The surface this binder covers is a pair of short helical stretches and their adjoining loops, where leucine and isoleucine side chains lie among serines, histidines and acidic residues. It belongs to the target, ATP synthase subunit delta from Bacillales, and the 70-residue minibinder meets it with its second and third helices. All structures and outcomes here are computed, with each effect judged from a predicted interface and nothing measured in a lab.

Target sequence: MSSGVAKRYARALFEVAKERGLIEQIESELKDIVAAVESNQELGKILTHNQISIESKEQLLKDLFGAHVAAETLNFLSVLIDNGREHELGEIATAYVAMANEARGVADAVVTTAKPLGEEEVNELAAQFGKKVNKTLRVQTVVDPAILGGVVVRIGDRLYDGSIKRKLEQFAHQ

Starting binder sequence: MTRRERIYAMQREFRRLLPRLRSERLRRTFERLLRSQERRVAAAPDEGLLEEEIIMEIVLAMLRNAIAAQ

Co-folded model of the target and the binder:
């Protein structure tokens, strides 16, 4: 479970984004900013520097990420930095993405099989399980020979275990 | 050297290094950042330049790191 602080910040930003019709733009901007901060220690030094004004930090972000960065994103980052929570940015972005996915009716799914799946098989499984959960699935595949055969699908906290390993285990415990 | 003179020296070094970026998109990004900083420094009184010196030192390091990473 993500940090409760991170979820509160993400909820606040998401509600503003929803009201303004900017959910996807702000999602993309957060991902870009998180990637930059995680890959460049110097950017983190500026954002946390106590002798650099918030106005200057905002101008730098605008210069780096483009003049079209949403004011809502800039204001949010300023508040986060003012409160000393800039280290939460990654978790906040993760929580925001989850909220955006929920609003779009999209769910991330992990499909585990004993042997690699073809693209058509992945698409068929995505459609089948998407109907089960009434969502469009974004599928990541994993190969794990230990399940012996069949398929295991994880969607969020839900697990649909159709592996041969599971069936043999259930039979052995009768 | 005064703070303003140190900033100008860093701006010159930044411009010298900028062409070493292979990515045209990155060069435009860093050039945009430099031009914005140049405007602020030109408009600011000398006693308001501590923040700009700190920013320029760090931004120059960002440019050097980007060049080294390619």
């Amino acid at each position: 479970m993500s940090s409760g602080v991170a979820k509160r910040y993400a909820r606040a930003l998401f509600e503003v984004a929803k009201e303004r019709g900017l959910i996807e733009q702000i999602e993309s901007e957060l991902k870009d900013i998180v990637a930059a901060v995680e890959s460049n220690q110097e950017l983190g030094k500026i954002l946390t520097h106590n002798q650099i004004s918030i106005e200057s930090k905002e101008q730098l972000l605008k210069d780096l990420f483009g003049a079209h960065v949403a004011a809502e994103t800039l204001n949010f980052l300023s508040v986060l930095i003012d409160n000393g929570r800039e280290h939460e940015l990654g978790e906040i972005a993760t929580a925001y993405v989850a909220m955006a996915n929920e609003a779009r009716g999209v769910a991330d799914a992990v499909v585990t099989t004993a042997k690699p799946l073809g693209e058509e098989e992945v698409n068929e499984l995505a459609a089948q399980f998407g109907k089960k959960v009434n969502k469009t699935l974004r599928v990541q595949t994993v190969v794990d020979p230990a399940i012996l055969g069949g398929v295991v699908v994880r969607i969020g906290d839900r697990l649909y275990d159709g592996s041969i390993k599971r069936k043999l285990e259930q039979f052995a415990h009768q | 050297m005064t703070r303003r003179e140190r900033i100008y020296a860093m701006q010159r070094e930044f411009r010298r290094l900028l062409p070493r970026l292979r990515s045209e998109r990155l060069r435009r990004t860093f050039e945009r950042l430099l031009r914005s900083q140049e405007r602020r420094v030109a408009a600011a009184p000398d006693e308001g330049l501590l923040e700009e010196e700190i920013i320029m030192e760090i931004v120059l390091a960002m440019l050097r790191n980007a060049i080294a990473a390619q």

Each candidate is made from, and compared with, the parent sequence, meaning the best design so far. Edits always refer to the binder.

## Candidate 1: I55L

Problem: Binder Ile55, on helix 3, rests against Ile52 in a target loop. Does I55L improve predicted binding?

Solution: No, predicted binding stays about the same, and the edit is not kept. Leu55 still meets target Ile52 and also reaches Ile46. Either hydrophobic side chain seems to suit this spot, and the added contact brings no clear gain.

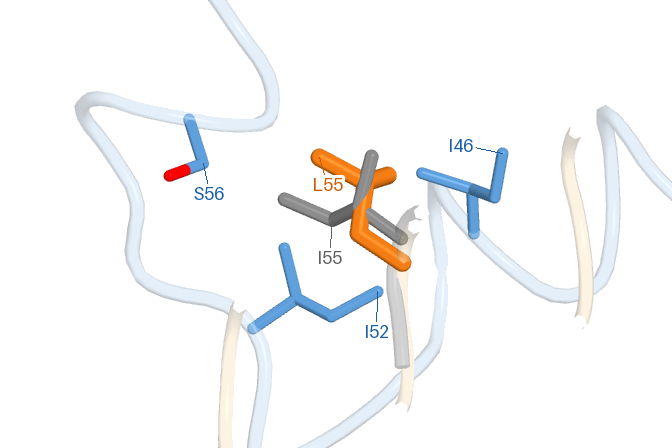
I55L beside target Ile46, Ile52 and Ser56, with the old side chain gray, the new one orange and target residues blue. The close-ups each come from a single predicted structure, whose polar contacts are dashed; the discussion ignores those that don't recur across predictions.

## Candidate 2: I54V

Problem: Binder Ile54, on helix 3, lies against the target loop at His49, Gln51 and Ile52. Is the I54V variant predicted to bind more strongly?

Solution: No, it appears comparable, so the parent sequence stands. Val54 keeps target His49 and Ile52 but loses Gln51. One carbon smaller than isoleucine, valine probably preserves the nonpolar packing that matters most.

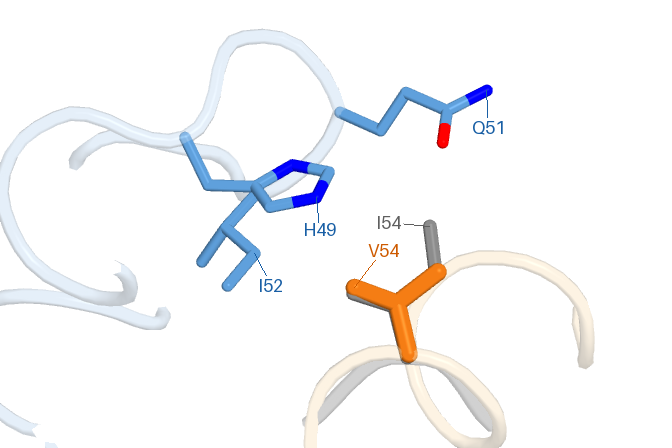
I54V with target His49, Gln51 and Ile52.

## Candidate 3: T29F and M62I

Problem: Binder Thr29, on helix 2, touches target Leu64, while binder Met62, on helix 3, touches target Glu42 and Leu64. Would adopting T29F with M62I improve the design?

Solution: No, the prediction is a setback, and the pair is dropped. The binder cannot be placed reliably on the target, so there are no new contacts to read. Both edits alter the packing around target Leu64, and this candidate alone cannot separate their effects.

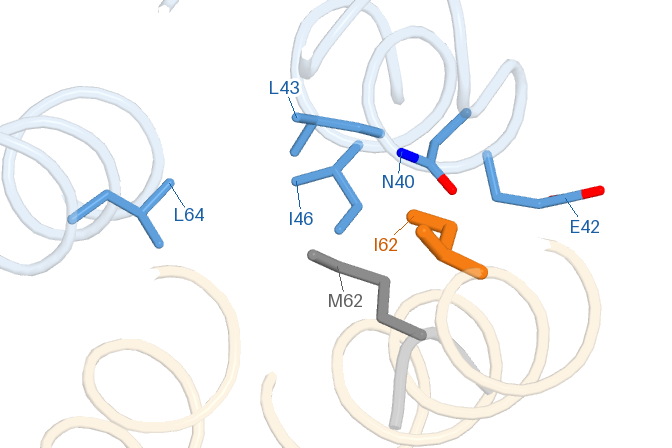
M62I with target Asn40, Glu42, Leu43, Ile46 and Leu64.

## Candidate 4: M62H

Problem: Binder Met62 spans target Glu42 and Leu64 with a flexible, nonpolar chain. Does M62H make the modelled binding better?

Solution: No, modelled binding is worse, and methionine stays. The arrangement of the complex becomes uncertain. A rigid, polar histidine ring may be a poor match for the leucine surface that methionine can mould itself to.

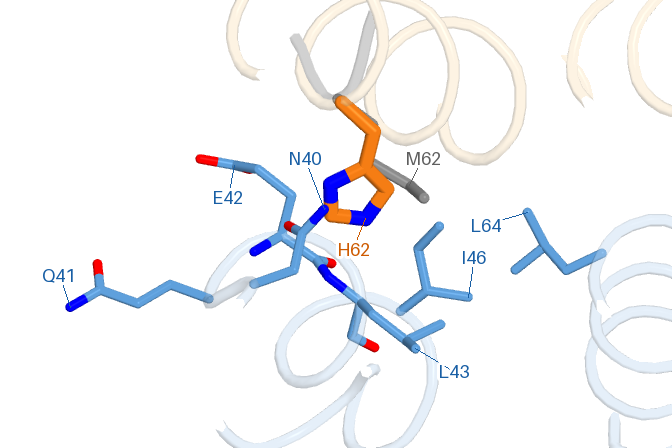
M62H laid onto the parent's pose, near target Glu42, Leu43, Ile46 and Leu64.

## Candidate 5: T29F

Problem: Binder Thr29 sets a small side chain against target Leu64. Is T29F by itself predicted to strengthen binding?

Solution: No, it appears to bind more weakly and is discarded. No dependable pose emerges, but a reasonable inference is that the phenyl ring needs more room than this site offers. This edit could be enough to account for candidate 3.

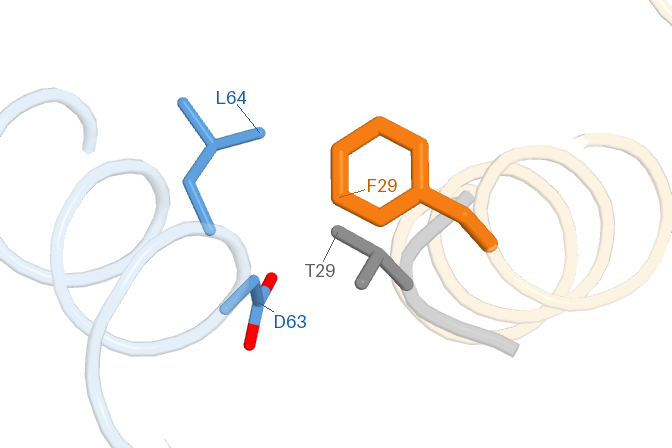
T29F with target Asp63 and Leu64.

## Candidate 6: E51L and I58Y

Problem: On helix 3, binder Glu51 touches target Ile52 and Ser53, and hydrogen bonds to the Ser53 backbone and the Ser53 and Ser56 side chains. Binder Ile58 contacts target Glu42 and Ile46. Would switching to E51L with I58Y be an improvement?

Solution: No, it is a computed setback with no trustworthy pose, and neither edit is kept. Leucine cannot make glutamate's hydrogen bonds, and tyrosine may crowd the target helix. Either or both could be responsible.

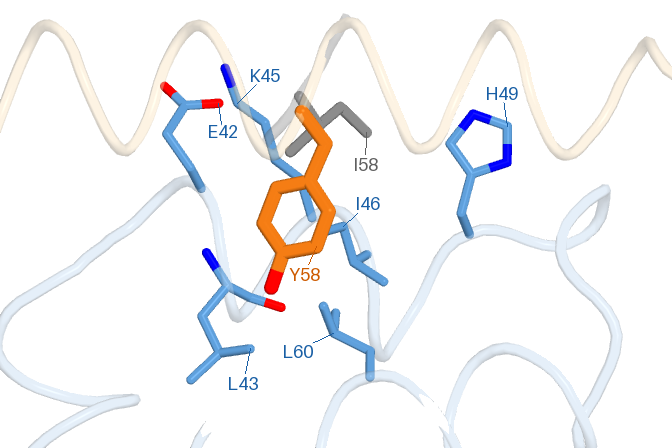
I58Y laid onto the parent's pose, near target Glu42, Lys45, Ile46 and His49.

## Candidate 7: R40D and I55K

Problem: Binder Arg40, on helix 2, only grazes target Gln59 and Asp63, and binder Ile55 sits on target Ile52. Do R40D and I55K raise predicted binding?

Solution: No, predicted binding falls, and the parent sequence is unchanged. The binder's placement is unresolved. Aspartate might be repelled by target Asp63, while lysine brings a charge to a hydrophobic contact, but their shares of the loss are unknown.

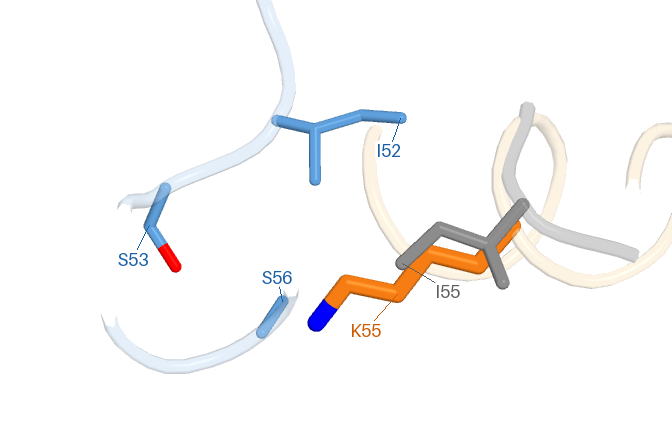
I55K laid onto the parent's pose, near target Ile52, Ser53 and Ser56.

## Candidate 8: M62I

Problem: Binder Met62 lies across target Glu42 and Leu64. Is M62I alone expected to give stronger binding?

Solution: No, it looks comparable and is not carried forward. Ile62 contacts target Asn40, Glu42 and Leu43, leaving Leu64. Binder Asn65 gains a hydrogen bond to target Asn40, while binder Arg32 loses its bond to the target Asp63 backbone. These changes may roughly cancel, and the result points to T29F as the main liability in candidate 3.

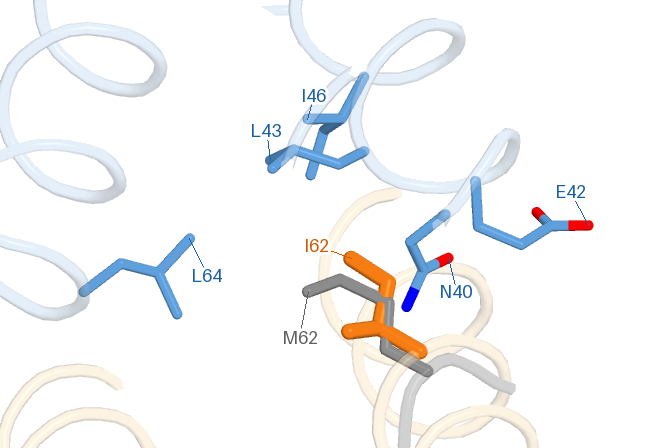
M62I among target Asn40, Glu42, Leu43, Ile46 and Leu64.

## Candidate 9: L33V

Problem: Binder Leu33, on helix 2, presses against Leu60, Asp63 and Leu64 of a target helix. Would replacing the parent sequence with the L33V variant improve the design?

Solution: Yes, the predicted improvement is large, and this becomes the parent sequence. Val33 touches the same target residues, so the contacts alone do not explain the gain. Perhaps the shorter side chain fits more comfortably between the helices while still covering the target's leucines.

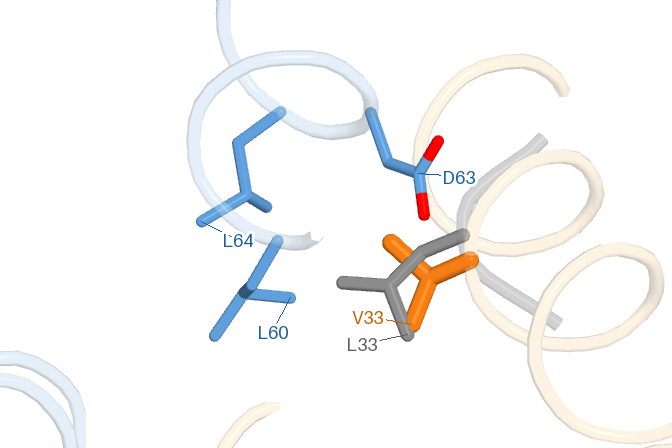
L33V with target Leu60, Asp63 and Leu64.

## Candidate 10: I54Q

Problem: Binder Ile54 leans on target His49, Gln51 and Ile52. Does I54Q improve computed binding?

Solution: No, computed binding is far worse, and isoleucine stays. Gln54 only brushes target His49 and Gln51 and no longer meets Ile52. Since valine is tolerated here, the likely cost is the exchange of nonpolar packing for a polar amide.

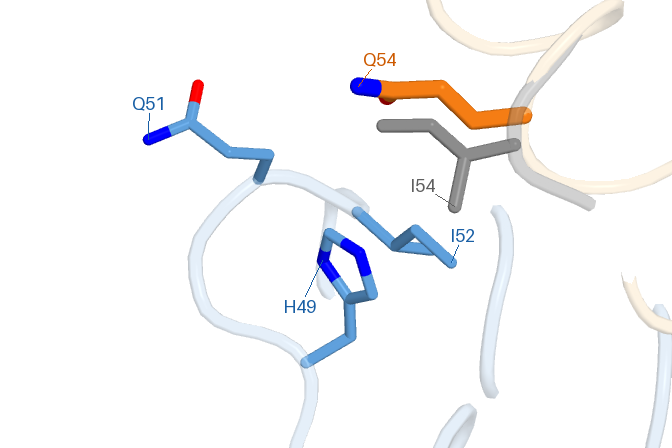
I54Q with target His49, Gln51 and Ile52.

## Candidate 11: I54L and I55D

Problem: Binder Ile54 and Ile55 both contact target Ile52, and the former also meets target His49 and Gln51. Is the variant with I54L and I55D predicted to bind more tightly?

Solution: No, it appears to bind far more weakly and is set aside. The prediction settles on no reliable pose. Burying a charged aspartate against target Ile52 is a plausible cost, though leucine's different branching may also contribute.

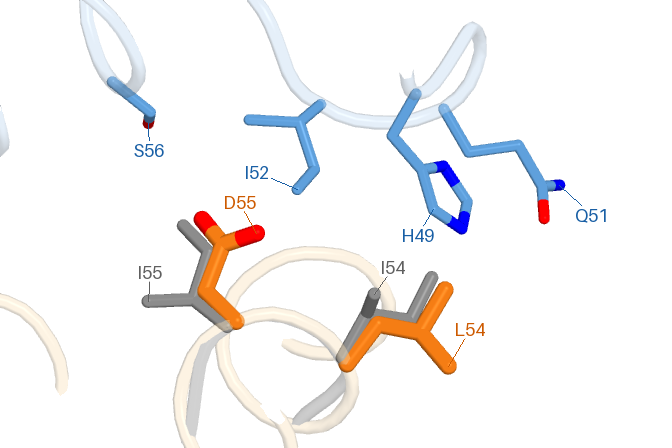
I54L and I55D laid onto the parent's pose, near target His49, Gln51, Ile52 and Ser56.

## Candidate 12: E51N and N65Y

Problem: Binder Glu51 hydrogen bonds to target Ser53 and Ser56. Further along helix 3 in this parent sequence, binder Asn65 hydrogen bonds to target Glu42. Would taking on E51N and N65Y improve the design?

Solution: No, this is a large predicted setback, and both edits are dropped. Where the binder sits is unclear. Asparagine, shorter than glutamate and uncharged, may fall short of the serines, and tyrosine may fit poorly beside target Glu42. Neither effect is isolated.

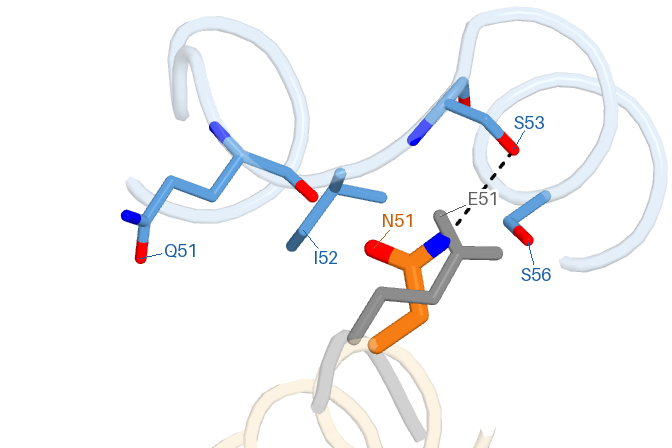
E51N with target Gln51, Ile52, Ser53 and Ser56.

## Candidate 13: R28A and I58G

Problem: Binder Arg28, on helix 2, has no consistent target contact, while binder Ile58 rests on target Glu42 and Ile46. Do R28A and I58G make predicted binding better?

Solution: Yes, predicted binding goes up, and both edits join the parent sequence. Ala28 likewise has no regular partner, and Gly58 just skims target Glu42 and Ile46, so the contacts offer no clear explanation. Less bulk at binder position 58 might let helix 3 settle, or alanine might favor helix 2, but neither edit can be credited alone.

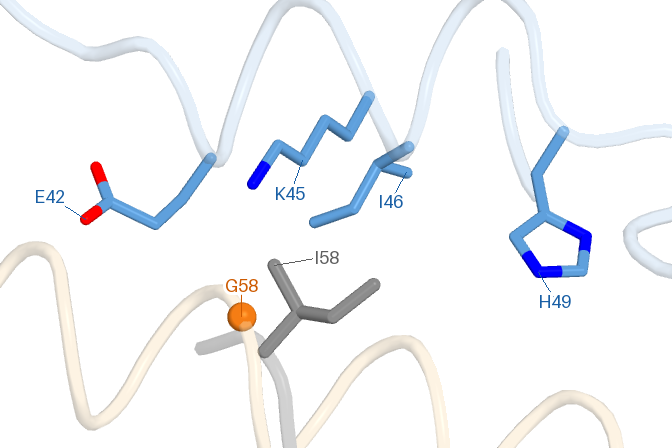
I58G with target Glu42, Lys45, Ile46 and His49.

## Candidate 14: E52Y

Problem: Binder Glu52, on helix 3, makes only glancing contact with target Ser56. Is the E52Y variant predicted to bind more strongly?

Solution: Yes, it appears to bind more strongly and becomes the parent sequence. Tyr52 itself still only grazes target Ser56. However, binder Arg40 now lies against target Glu55, forms a salt bridge with it and hydrogen bonds to target Ser56. The benefit may be indirect, with the removal of a negative charge on the binder freeing its arginine to face the target.

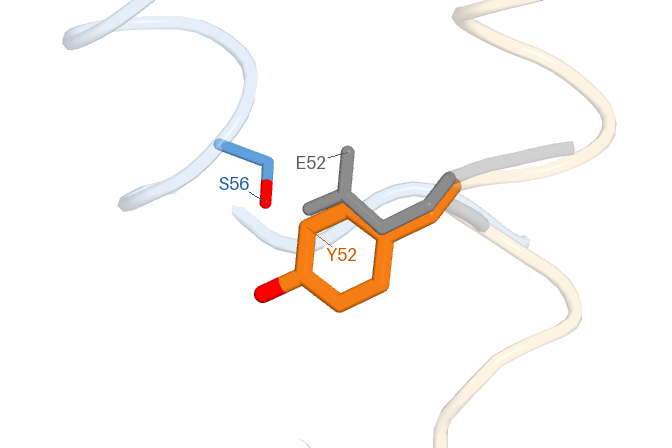
E52Y with target Ser56.

## Candidate 15: V59I

Problem: Binder Val59, on helix 3, sits against target Leu60. Would moving to the V59I variant improve the design?

Solution: No, it is predicted to be a lateral change, and valine stays. Ile59 makes only light contact with target Ile46 and Leu60. The extra carbon seems to be accommodated without adding useful packing.

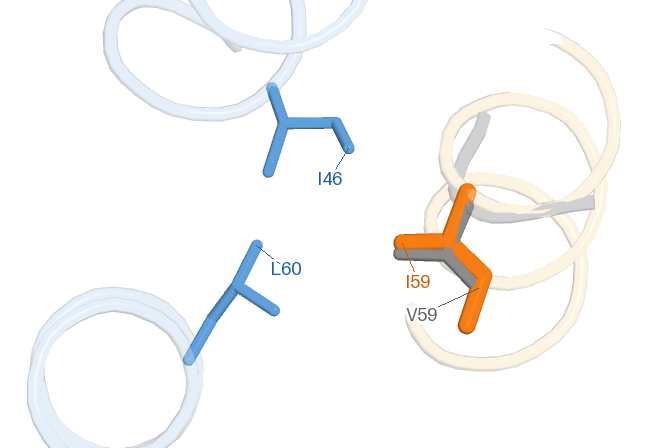
V59I with target Ile46 and Leu60.

## Candidate 16: I54Q

Problem: In the current parent sequence, binder Ile54 contacts target His49 and Ile52. Does I54Q improve modelled binding in this setting?

Solution: No, modelled binding is worse, and the edit is left out. Gln54 hydrogen bonds to target His49 and touches Ile52, but binder Leu50 loses its contact with target Gln51. The loss is milder than in candidate 10, yet a new hydrogen bond apparently does not make up for a hydrophobic side chain against this loop.

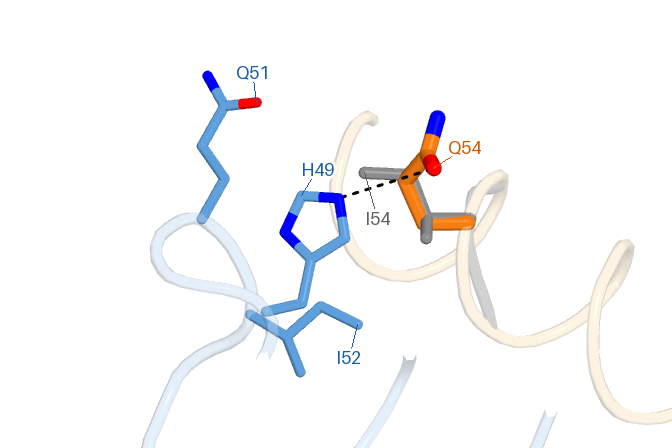
I54Q beside target His49, Gln51 and Ile52.

## Candidate 17: R25K and R40V

Problem: On helix 2, binder Arg25 lies against target His68. Binder Arg40 contacts target Glu55 and Gln59, with a salt bridge to Glu55 and a hydrogen bond to Ser56. Is the variant with R25K and R40V expected to bind more strongly?

Solution: No, it appears to bind far more weakly, and the parent sequence stands. Neither new residue keeps a stable target contact, and the binder shifts position. Binder Val33 parts from target Asp63, and binder Leu50 from target Gln51. Valine's inability to form the salt bridge is a likely factor, though losing the flat guanidinium group beside target His68 may matter too.

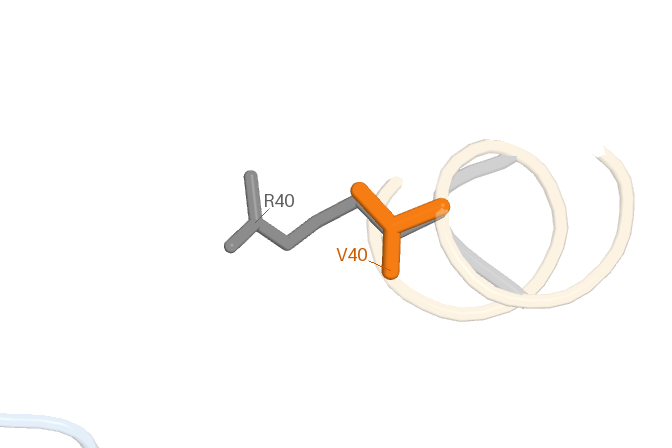
R40V, with the parent binder laid onto the candidate's pose.

## Candidate 18: R32L

Problem: Binder Arg32, on helix 2, hydrogen bonds to the backbone of target Asp63. Would exchanging the parent sequence for the R32L variant be an improvement?

Solution: No, the prediction is a sideways move, and arginine stays. Leu32 rests against target Asp63 without the hydrogen bond. That bond seems replaceable, as candidate 8 also suggests.

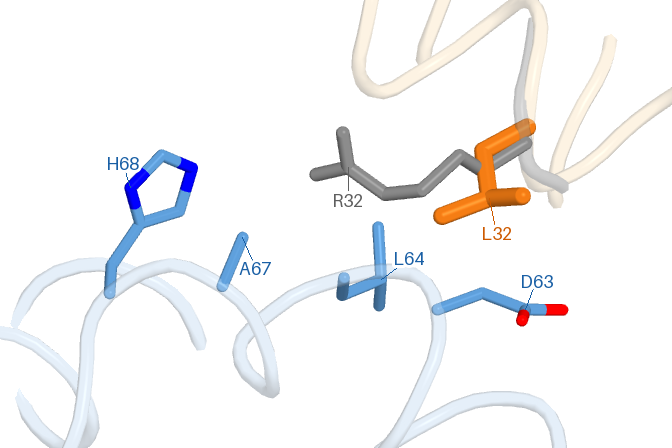
R32L with target Asp63, Leu64, Ala67 and His68.

## The best design

Candidate 14 is the best overall, carrying R28A, L33V, E52Y and I58G. It is predicted to be far better than the starting binder, and its interface is modelled with confidence.

Final binder sequence: MTRRERIYAMQREFRRLLPRLRSERLRATFERVLRSQERRVAAAPDEGLLEYEIIMEGVLAMLRNAIAAQ

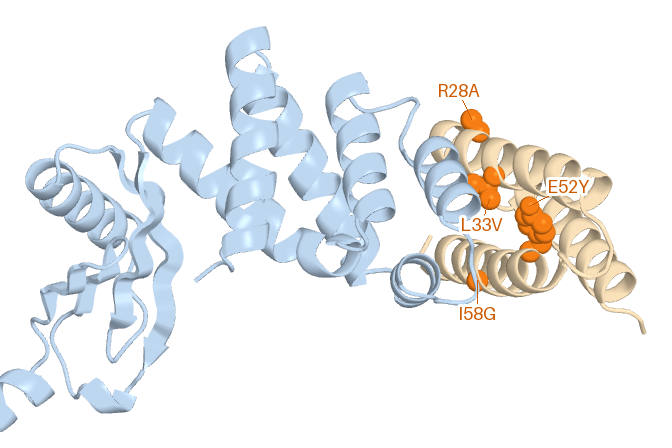
The whole final complex, with the target pale blue, the binder pale orange and side chains that differ from the start shown as orange spheres.

## What this target wants from a binder

The predictions favor compact side chains over target Leu60 and Leu64, supplied by binder Thr29, Val33 and Val59. Valine at position 33 gives the largest gain from a single edit. Nearby, binder position 62 suits a nonpolar residue such as methionine or isoleucine, and binder Ala61 lies against target Glu42.

At the target loop from His49 to Ser53, the predictions favor aliphatic residues at binder positions 54 and 55, with valine tolerated at the first and leucine at the second. Polar contacts border this packing: binder Glu51 bonds to target Ser53 and Ser56, and binder Arg40 pairs with target Glu55 once binder position 52 is tyrosine. Both look worth keeping, as does binder Arg25, although each is edited only as part of a pair. Binder Ser36 bonds to target Asp63 but is untested, and binder position 32 accepts arginine or leucine.

On the binder, the predictions disfavor phenylalanine at 29, histidine at 62 and glutamine at 54. Paired edits suggest, less firmly, avoiding a charge at 55 and keeping 58 small. Overall, they favor modest hydrophobic side chains over the target's leucines and isoleucines, with long polar ones reaching its serines and acidic residues.